Designing a minibinder for an ArsR family transcriptional regulator

The target is an ArsR family transcriptional regulator from Gammaproteobacteria, possibly a single domain of it: MKNAKQSRCVIGIKGQSPDPDFPVDIWFDSLKSVANVLSKENQQLLKVIAEQQPQSVTELATLTGRAVSNVSRTLKTLDGLGIVRLVSSDYANTKKIELEYQKFLVLV

The starting binder has 86 residues: DEEFDDEDIEEEVEPEDEDALFQDIIRLNSYIRYLLRKYRRGELSEKGKRVLRRLRRRYRRRARKLARFLEELGVEYAYSEELFEQ

Computed backbone of the complex, before any changes:
Amino acid sequence: MKNAKQSRCVIGIKGQSPDPDFPVDIWFDSLKSVANVLSKENQQLLKVIAEQQPQSVTELATLTGRAVSNVSRTLKTLDGLGIVRLVSSDYANTKKIELEYQKFLVLV
Amino acid sequence: DEEFDDEDIEEEVEPEDEDALFQDIIRLNSYIRYLLRKYRRGELSEKGKRVLRRLRRRYRRRARKLARFLEELGVEYAYSEELFEQ
């Protein structure tokens, strides 16, 4: 299991990765996609998750001053990529947010 | 010498975005590797050597632009340094 505090996500760009022997954690279609997903705003979101450990999407939205719908969409994107995990809570039908990566390395 | 023609090399046009920049770097890398192989075998003409020098300068400029983009994004990056460690 990866150490979330020290985990580094290795990003490759499909069709452009220079070294097939280097392990890649996440493949992106383009650098534009990387820039959209890892925008400054979204990197700040990840930092808040790591530092303040919000217990819900609503709490994260409050902590970041962003609309709940906006945060929810962003988290779904990050979950689909494996950057975070949205884990269903048995108690309240809410989703907990688990951080998989906080640091990223793009292979060029 | 008929190995290469300077006109075969695209005029220096700034890439439109970061993905075009990255693709240009990849194309330059491939062509530079080809020319370096010929150079090491003693098969590269003086014209070919001039082309090689020009492509290496262009590669450096493109690589610095990409590095700046990634640094401004706040994401670490890694290059294959074997191509240009000579």
């Amino acid at each position: 299991m990866k150490n979330a505090k020290q985990s580094r996500c290795v990003i490759g760009i499909k069709g452009q990765s220079p070294d097939p022997d280097f392990p890649v954690d996440i493949w992106f279609d383009s650098l534009k996609s990387v820039a959209n997903v890892l925008s400054k705003e979204n990197q700040q979101l990840l930092k808040v998750i790591a530092e303040q450990q919000p217990q819900s999407v609503t709490e994260l939205a409050t902590l970041t001053g962003r609309a709940v719908s906006n945060v929810s969409r962003t988290l779904k994107t990050l979950d689909g990529l494996g950057i975070v995990r949205l884990v269903s809570s048995d108690y309240a039908n809410t989703k907990k947010i688990e951080l998989e990566y906080q640091k990223f390395l793009v292979l060029v | 010498d008929e190995e290469f023609d300077d006109e075969d090399i695209e005029e220096e046009v700034e890439p439109e975005d970061e993905d075009a920049l990255f693709q240009d770097i990849i194309r330059l890398n491939s062509y530079i590797r080809y020319l370096l192989r010929k150079y090491r075998r003693g098969e590269l003409s003086e014209k070919g050597k001039r082309v090689l020098r020009r492509l290496r300068r262009r590669y450096r400029r493109r690589a610095r632009k990409l590095a700046r983009f990634l640094e401004e994004l706040g994401v670490e990056y890694a290059y294959s340094e074997e191509l240009f460690e000579q």

Every structure and outcome here comes from a computational prediction, and none is confirmed by experiment.

Design 1. Problem: Is D19E likely to hurt the binder's interaction with the target? Solution: Yes, it is predicted to hurt it badly. In the binder's second helix, D19 rests against target S30 and L31 and hydrogen-bonds to the backbone of L31 and K32. Glutamate keeps the charge and adds one carbon, yet the variant cannot be placed reliably on the target, so no contacts explain the loss. The starting sequence remains the working design.

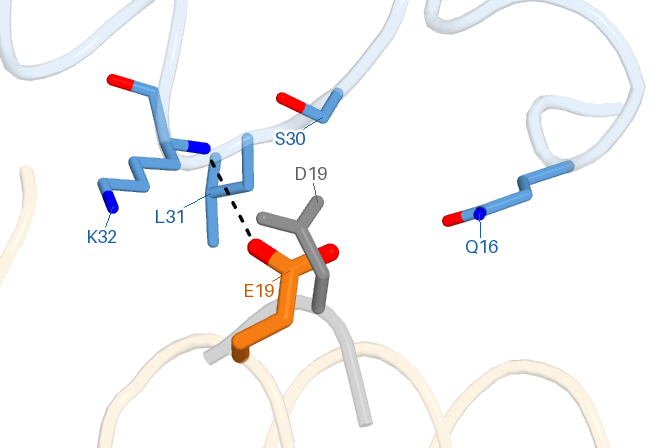
D19E beside target Q16, S30, L31 and K32, with the old side chain in gray, the new one in orange and target residues in blue. In every panel, a dashed line is a polar contact in that particular model; the text goes by what most predictions agree on, which may be fewer bonds.

Design 2. Problem: Does the variant with F69L and E76K hold the target more tightly? Solution: Seemingly not; its predicted grip loosens greatly. Binder F69, in the third helix, lies against target A35, while loop residue E76 pairs its backbone with target F104 and V106 and touches L105. With the ring removed and the charge reversed, no dependable binding arrangement emerges. Either change could be responsible, and both are dropped.

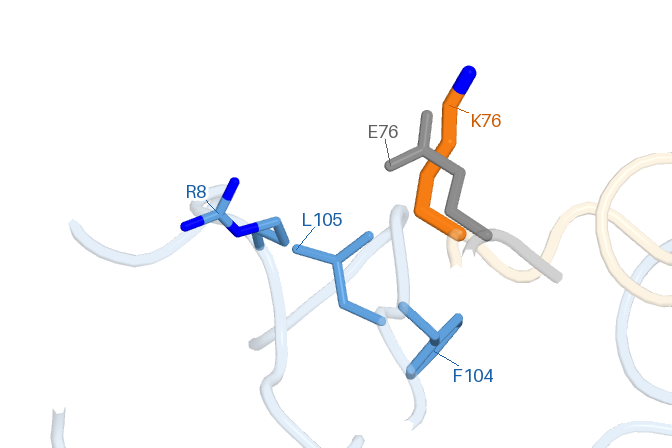
E76K with target R8, F104 and L105.

Design 3. Problem: Does the L70M variant bind more tightly or more loosely than the working design? Solution: Far more loosely, the prediction says. Binder L70, in the third helix, only grazes target L31 and V108, yet with methionine the binder's placement becomes uncertain. Such light contacts do not explain the loss, though leucine may help support the binder's own fold. L70 stays.

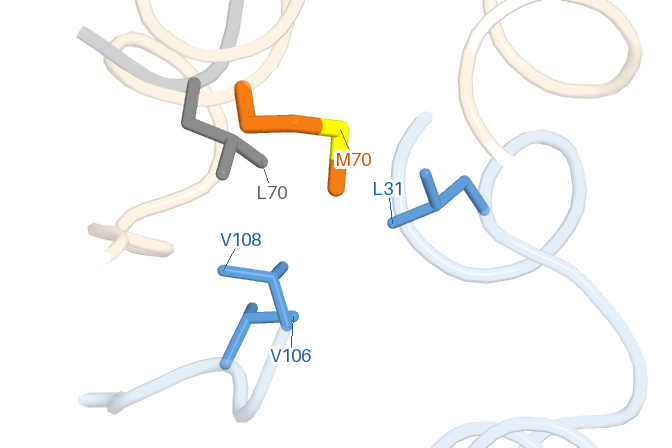
L70M laid onto the earlier design's pose, with target L31, V106 and V108.

Design 4. Problem: Does L66V leave the binder binding better or worse? Solution: Far better, as modelled. This third-helix position presses against target V108 both before and after the change, while binder V75 loses its contact with target V106. The contacts do not account for so large a gain; perhaps the shorter hydrophobic side chain fits more comfortably beside the target's last residue. L66V enters the working design.

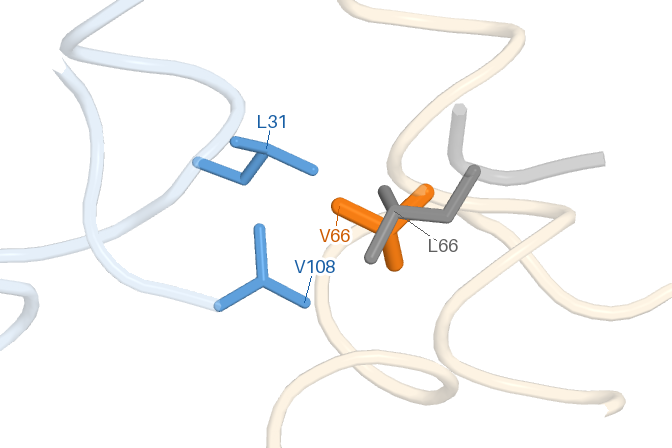
L66V with target L31 and V108.

Design 5. Problem: With V66 in the binder, is the interaction likely to be reinforced by D19E? Solution: No, it is predicted to stay much as it is. Binder E19 preserves the hydrogen bonds to the backbone of target L31 and K32, and its packing moves from K32 to S30 and L31. Either acid apparently serves here. Comparison with design 1 shows that a change's effect can depend on the surrounding sequence. D19 is retained.

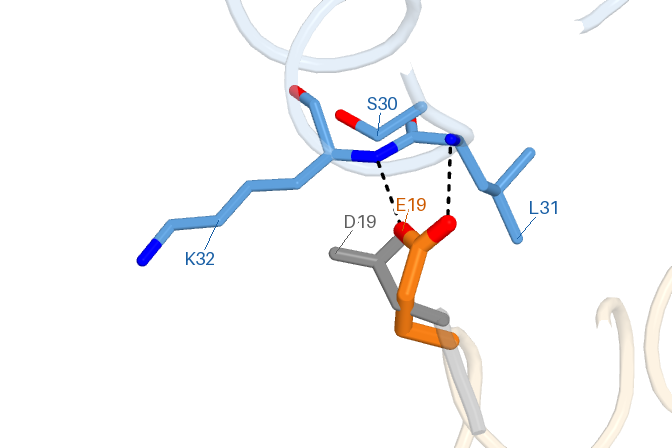
D19E with target S30, L31 and K32.

Design 6. Problem: Are Y59M and E72Y, both in the third helix, likely to hurt the interaction? Solution: Yes, the predicted loss is large. Binder Y59 hydrogen-bonds to the backbone of target V108, whereas methionine lacks the hydroxyl and makes no lasting contact. Binder E72 bonds through its backbone to target K40, which Y72 only brushes. Binder Y77 gains contact with target V108, but binder F22 and I25 lose it, and I26 leaves target Q16. The two effects cannot be separated, and neither change is kept.

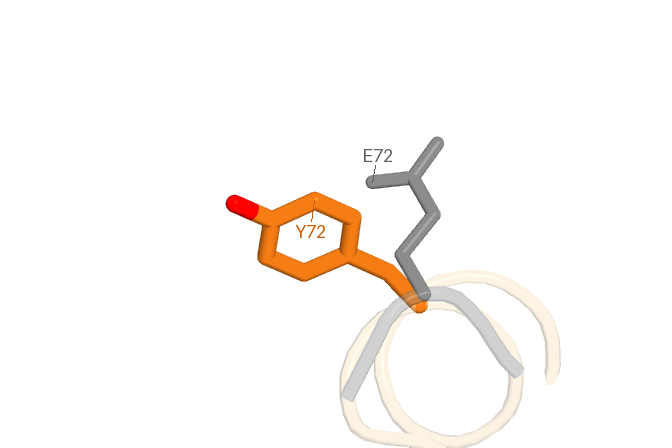
E72Y, with no target residue near enough to be drawn.

Design 7. Problem: Does the A78S variant hold the target more tightly? Solution: Seemingly not; its modelled grip stays similar. A78, in the binder's final loop, touches target L105 and pairs its backbone with V106 and V108. Serine gives up the L105 contact but keeps the hydrogen bonds, suggesting that the backbone matters more here than alanine's methyl group. The working design keeps A78.

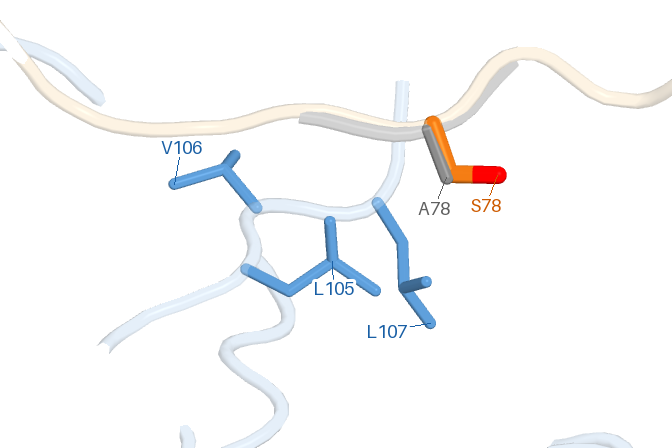
A78S with target L105, V106 and L107.

Design 8. Problem: With L70T and A78L together, does the binder attach more tightly or more loosely? Solution: Much more loosely, by prediction. Binder L70 now leans on target V106, a contact that the smaller, more polar threonine loses. L78 keeps the backbone pairing but trades target L105 for L107. The binder also shifts: its D19 loses the hydrogen bonds to target L31 and K32, and its F22 leaves target I13. New contacts, including a salt bridge from binder E18 to target K40, do not appear to compensate. Neither change can be blamed alone, and both are discarded.

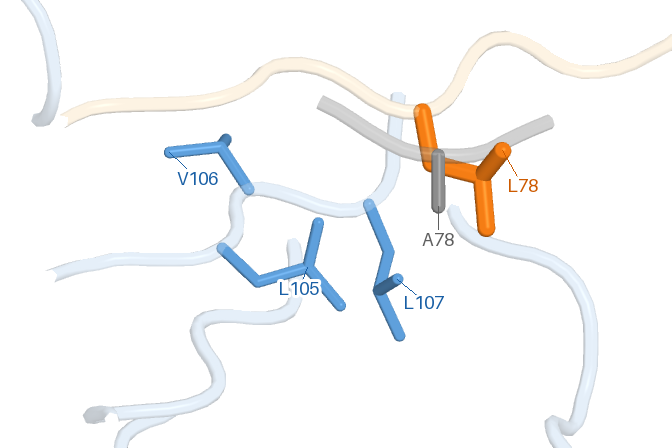
A78L with target L105, V106 and L107.

Design 9. Problem: Does A78H leave binding better or worse than in the working design? Solution: Neither; computed binding looks about equal. Histidine retains the backbone bonds to target V106 and V108 and the contact with L105, and also reaches the target's F22 and L107. There seems to be room for a ring, but the extra contact brings no clear benefit, so alanine stays.

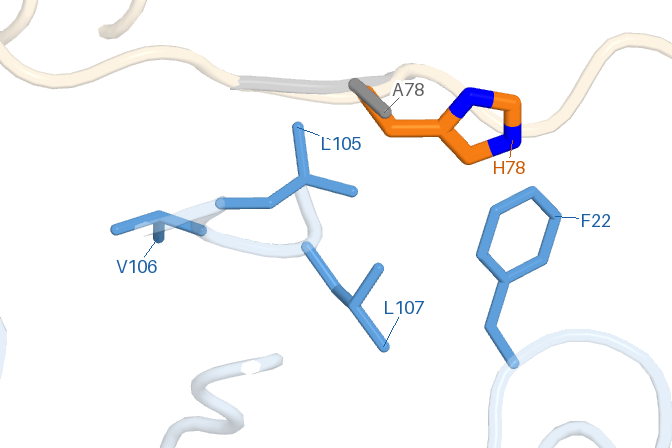
A78H with target F22, L105, V106 and L107.

Design 10. Problem: Is the interaction likely to be reinforced by I25Q? Solution: No, it is predicted to be undermined. From the binder's second helix, I25 sits against target V108, while glutamine finds no stable partner on the target. A polar amide is probably a poor substitute beside valine's hydrophobic side chain. Binder Y77 and A78 pick up contacts with target V108 and F22, respectively, without making up the difference. I25 is retained.

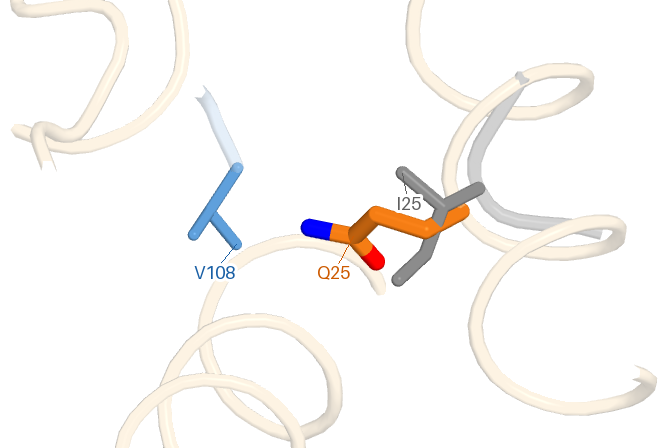
I25Q with target V108.

Design 11. Problem: Is A78D likely to hurt the interaction? Solution: Yes, severely, according to the prediction. Aspartate keeps the backbone bond to target V106, loses the one to V108, and moves from L105 to L107. The binder repositions, breaking the bonds from its D19 to target L31 and K32 and moving its F22 from target I13 to K32 and A35. A negative charge is plausibly unwelcome along this hydrophobic stretch of the target. The change is dropped.

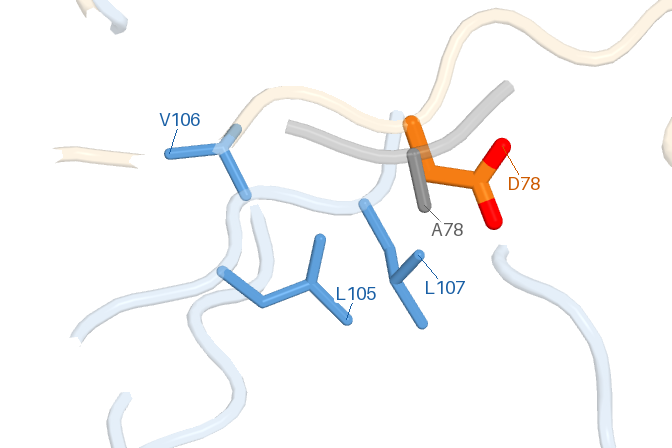
A78D with target L105, V106 and L107.

Design 12. Problem: Does the A78T variant hold on more tightly? Solution: Seemingly not; its predicted grip is about the same. Threonine preserves alanine's backbone bonds and contact with target L105, and adds target F22 and L107, while binder Y77 gains target V106. Like serine and histidine, it is tolerated, which suggests that aspartate's difficulty is charge more than polarity. The working design is unchanged.

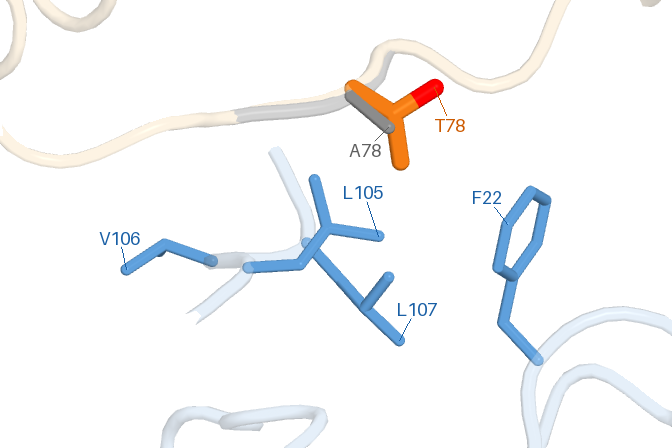
A78T with target F22, L105, V106 and L107.

Design 13. Problem: Does the variant with V75L and Y79L bind more tightly or more loosely than the working design? Solution: More tightly, as modelled. Both changes lie in the binder's final loop. L75 keeps valine's contact with target L38 and extends to Q43, L79 rests against target V108 as tyrosine does, and binder Y77 gains target V106. The longer side chain at 75 may fill its space better, but the credit belongs to the pair. Both join L66V in the working design.

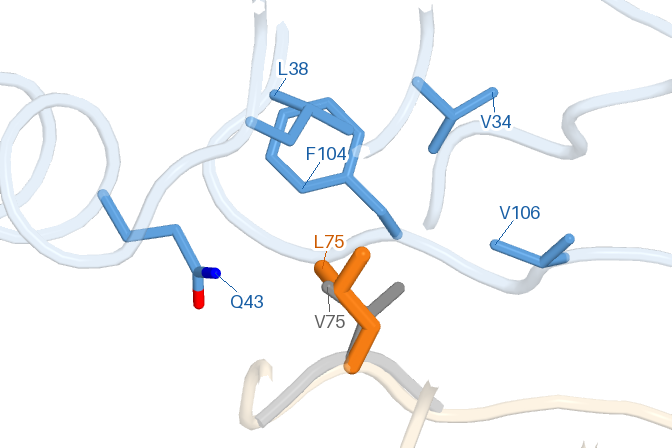
V75L with target V34, L38, Q43, F104 and V106.

Design 14. Problem: Does V66P leave binding better or worse? Solution: Worse, in the prediction. Binder V66 now nestles against target L31 and V108, both of which proline merely skims. Proline also lacks a backbone amide hydrogen and may distort the third helix. The salt bridge from binder D17 to target K32 disappears, although other contacts form, including a hydrogen bond from binder R33 to the backbone of target S17. V66 stays.

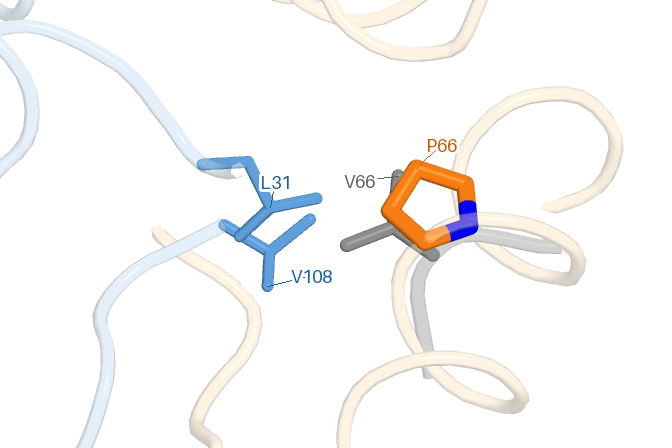
V66P with target L31 and V108.

Design 15. Problem: Is F69Y likely to reinforce the interaction? Solution: No, it is expected to leave it about as it is. Either ring at binder position 69 lies against target L31 and A35. The shared aromatic surface probably does the work, as the added hydroxyl forms no new bond with the target. The working design keeps F69.

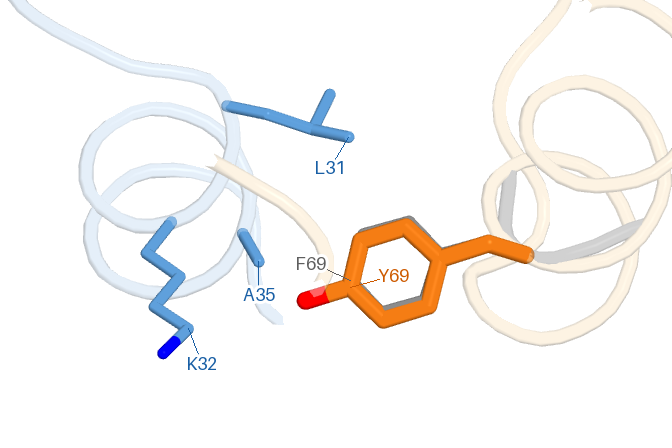
F69Y with target L31, K32 and A35.

Design 16. Problem: Are D19E and I26S together likely to hurt the interaction? Solution: Yes, predicted binding weakens. Binder E19 still bonds to the backbone of target L31 and K32. Further along the second helix, I26 covers target G15 and Q16, which the small serine hardly reaches. Binder D17, V66 and Y77 also lose contacts with target K32, L31 and V106, respectively. Design 5 points suspicion toward I26S, but D19E varies with its background, so the cause remains uncertain. Neither is kept.

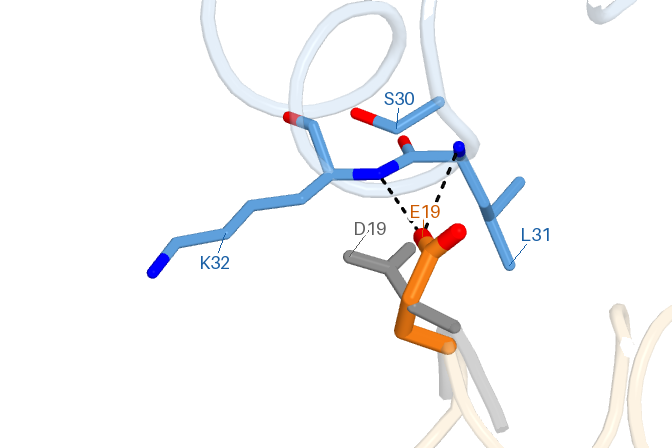
D19E with target S30, L31 and K32.

Design 17. Problem: Does the E76A variant hold the target more tightly? Solution: Seemingly not; the computed grip stays similar. Binder E76 now forms a salt bridge with target R8 and a backbone hydrogen bond with V106. Alanine loses the former and keeps the latter, so the salt bridge appears dispensable, perhaps because water competes for both charges. E76 remains in the working design.

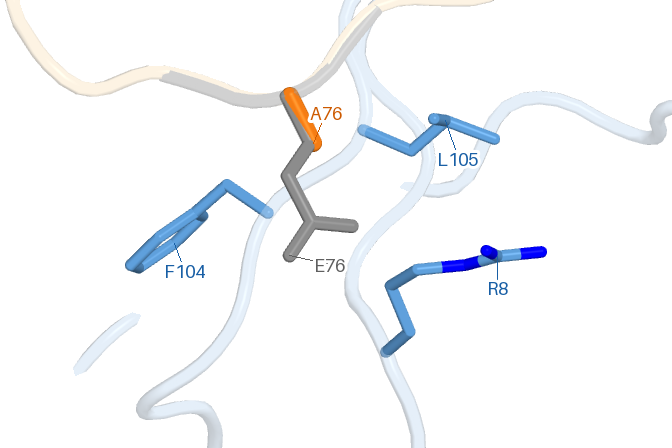
E76A with target R8, F104 and L105.

Design 18. Problem: Does the variant with R58I and F69Y bind more tightly or more loosely? Solution: Neither; it is predicted to bind about as well. Binder position 58, in the third helix, has no persistent contact with the target as either arginine or isoleucine. Y69 again keeps the contacts with target L31 and A35. Since F69Y alone is neutral, R58I probably matters little too. Neither is carried forward.

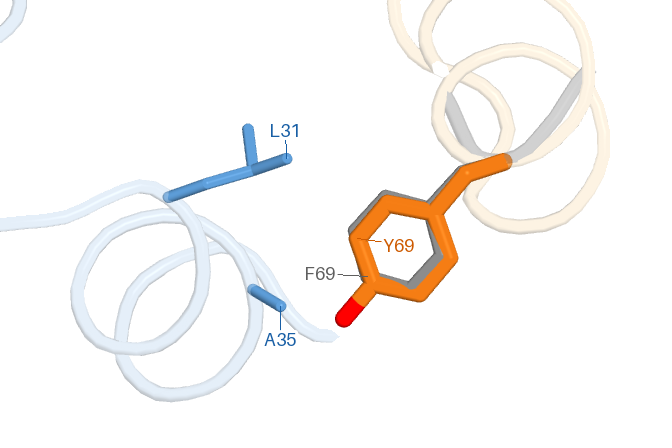
F69Y with target L31 and A35.

Design 19. Problem: Does Q23N leave binding better or worse? Solution: Neither; modelled binding looks about equal. Q23, in the binder's second helix, makes only glancing contact with target K14, and the shorter asparagine loses even that. The contact apparently contributes little, and Q23 stays.

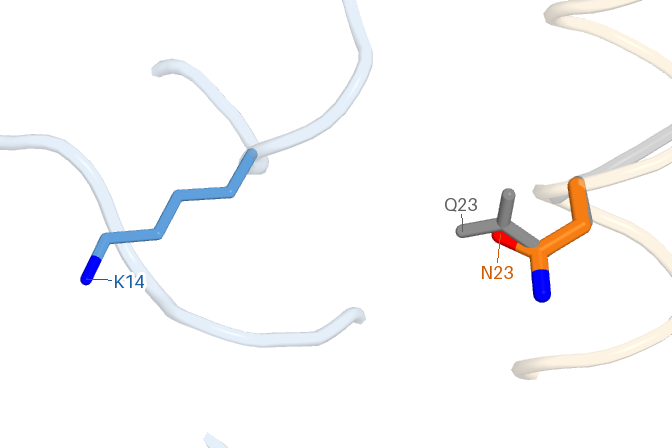
Q23N with target K14.

The best overall is design 13, which carries L66V, V75L and Y79L, has a confidently modelled interface, and is predicted to bind far better than the start: DEEFDDEDIEEEVEPEDEDALFQDIIRLNSYIRYLLRKYRRGELSEKGKRVLRRLRRRYRRRARKVARFLEELGLEYALSEELFEQ

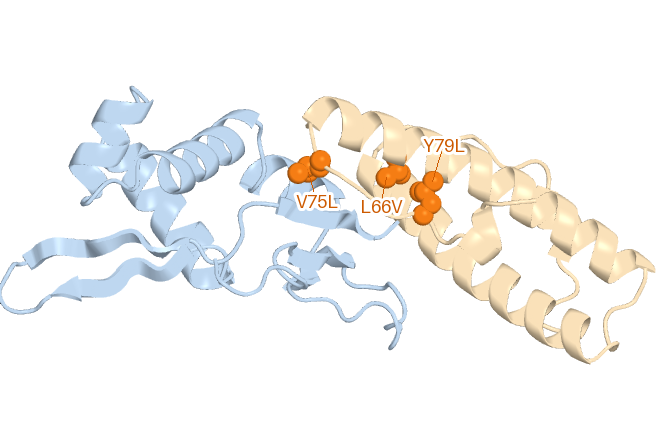
The final complex, with the target in pale blue, the binder in pale orange and the side chains that differ from the start as orange spheres.

The predictions favor a binder that pairs with the backbone of the target's final strand and surrounds its end with hydrophobic side chains. Binder positions 76 and 78 supply the backbone bonds to target V106 and V108. Position 76 accepts glutamate or alanine, and 78 accepts alanine, serine, threonine or histidine. Near target V108, the binder does best with valine at 66 and prefers isoleucine to glutamine at 25. Leucines at 75 and 79 are favored as a pair.

Around target L31, the favored binder places an acidic side chain at 19 to bond with the target backbone, most dependably aspartate, and an aromatic ring at 69. Its F22 and I26 cover the target surface around I13, G15 and Q16, while its positions 23 and 58 appear to matter little.

The predictions argue against aspartate at binder position 78, proline at 66 and glutamine at 25, and against methionine at 70 in the starting sequence. They also suggest caution in replacing binder I26, Y59 or E72, or in using F69L, L70T, E76K or A78L, although those losses come only from paired changes. Added contacts alone do not ensure better predicted binding, so preserving the backbone bonds and the hydrophobic fit comes first.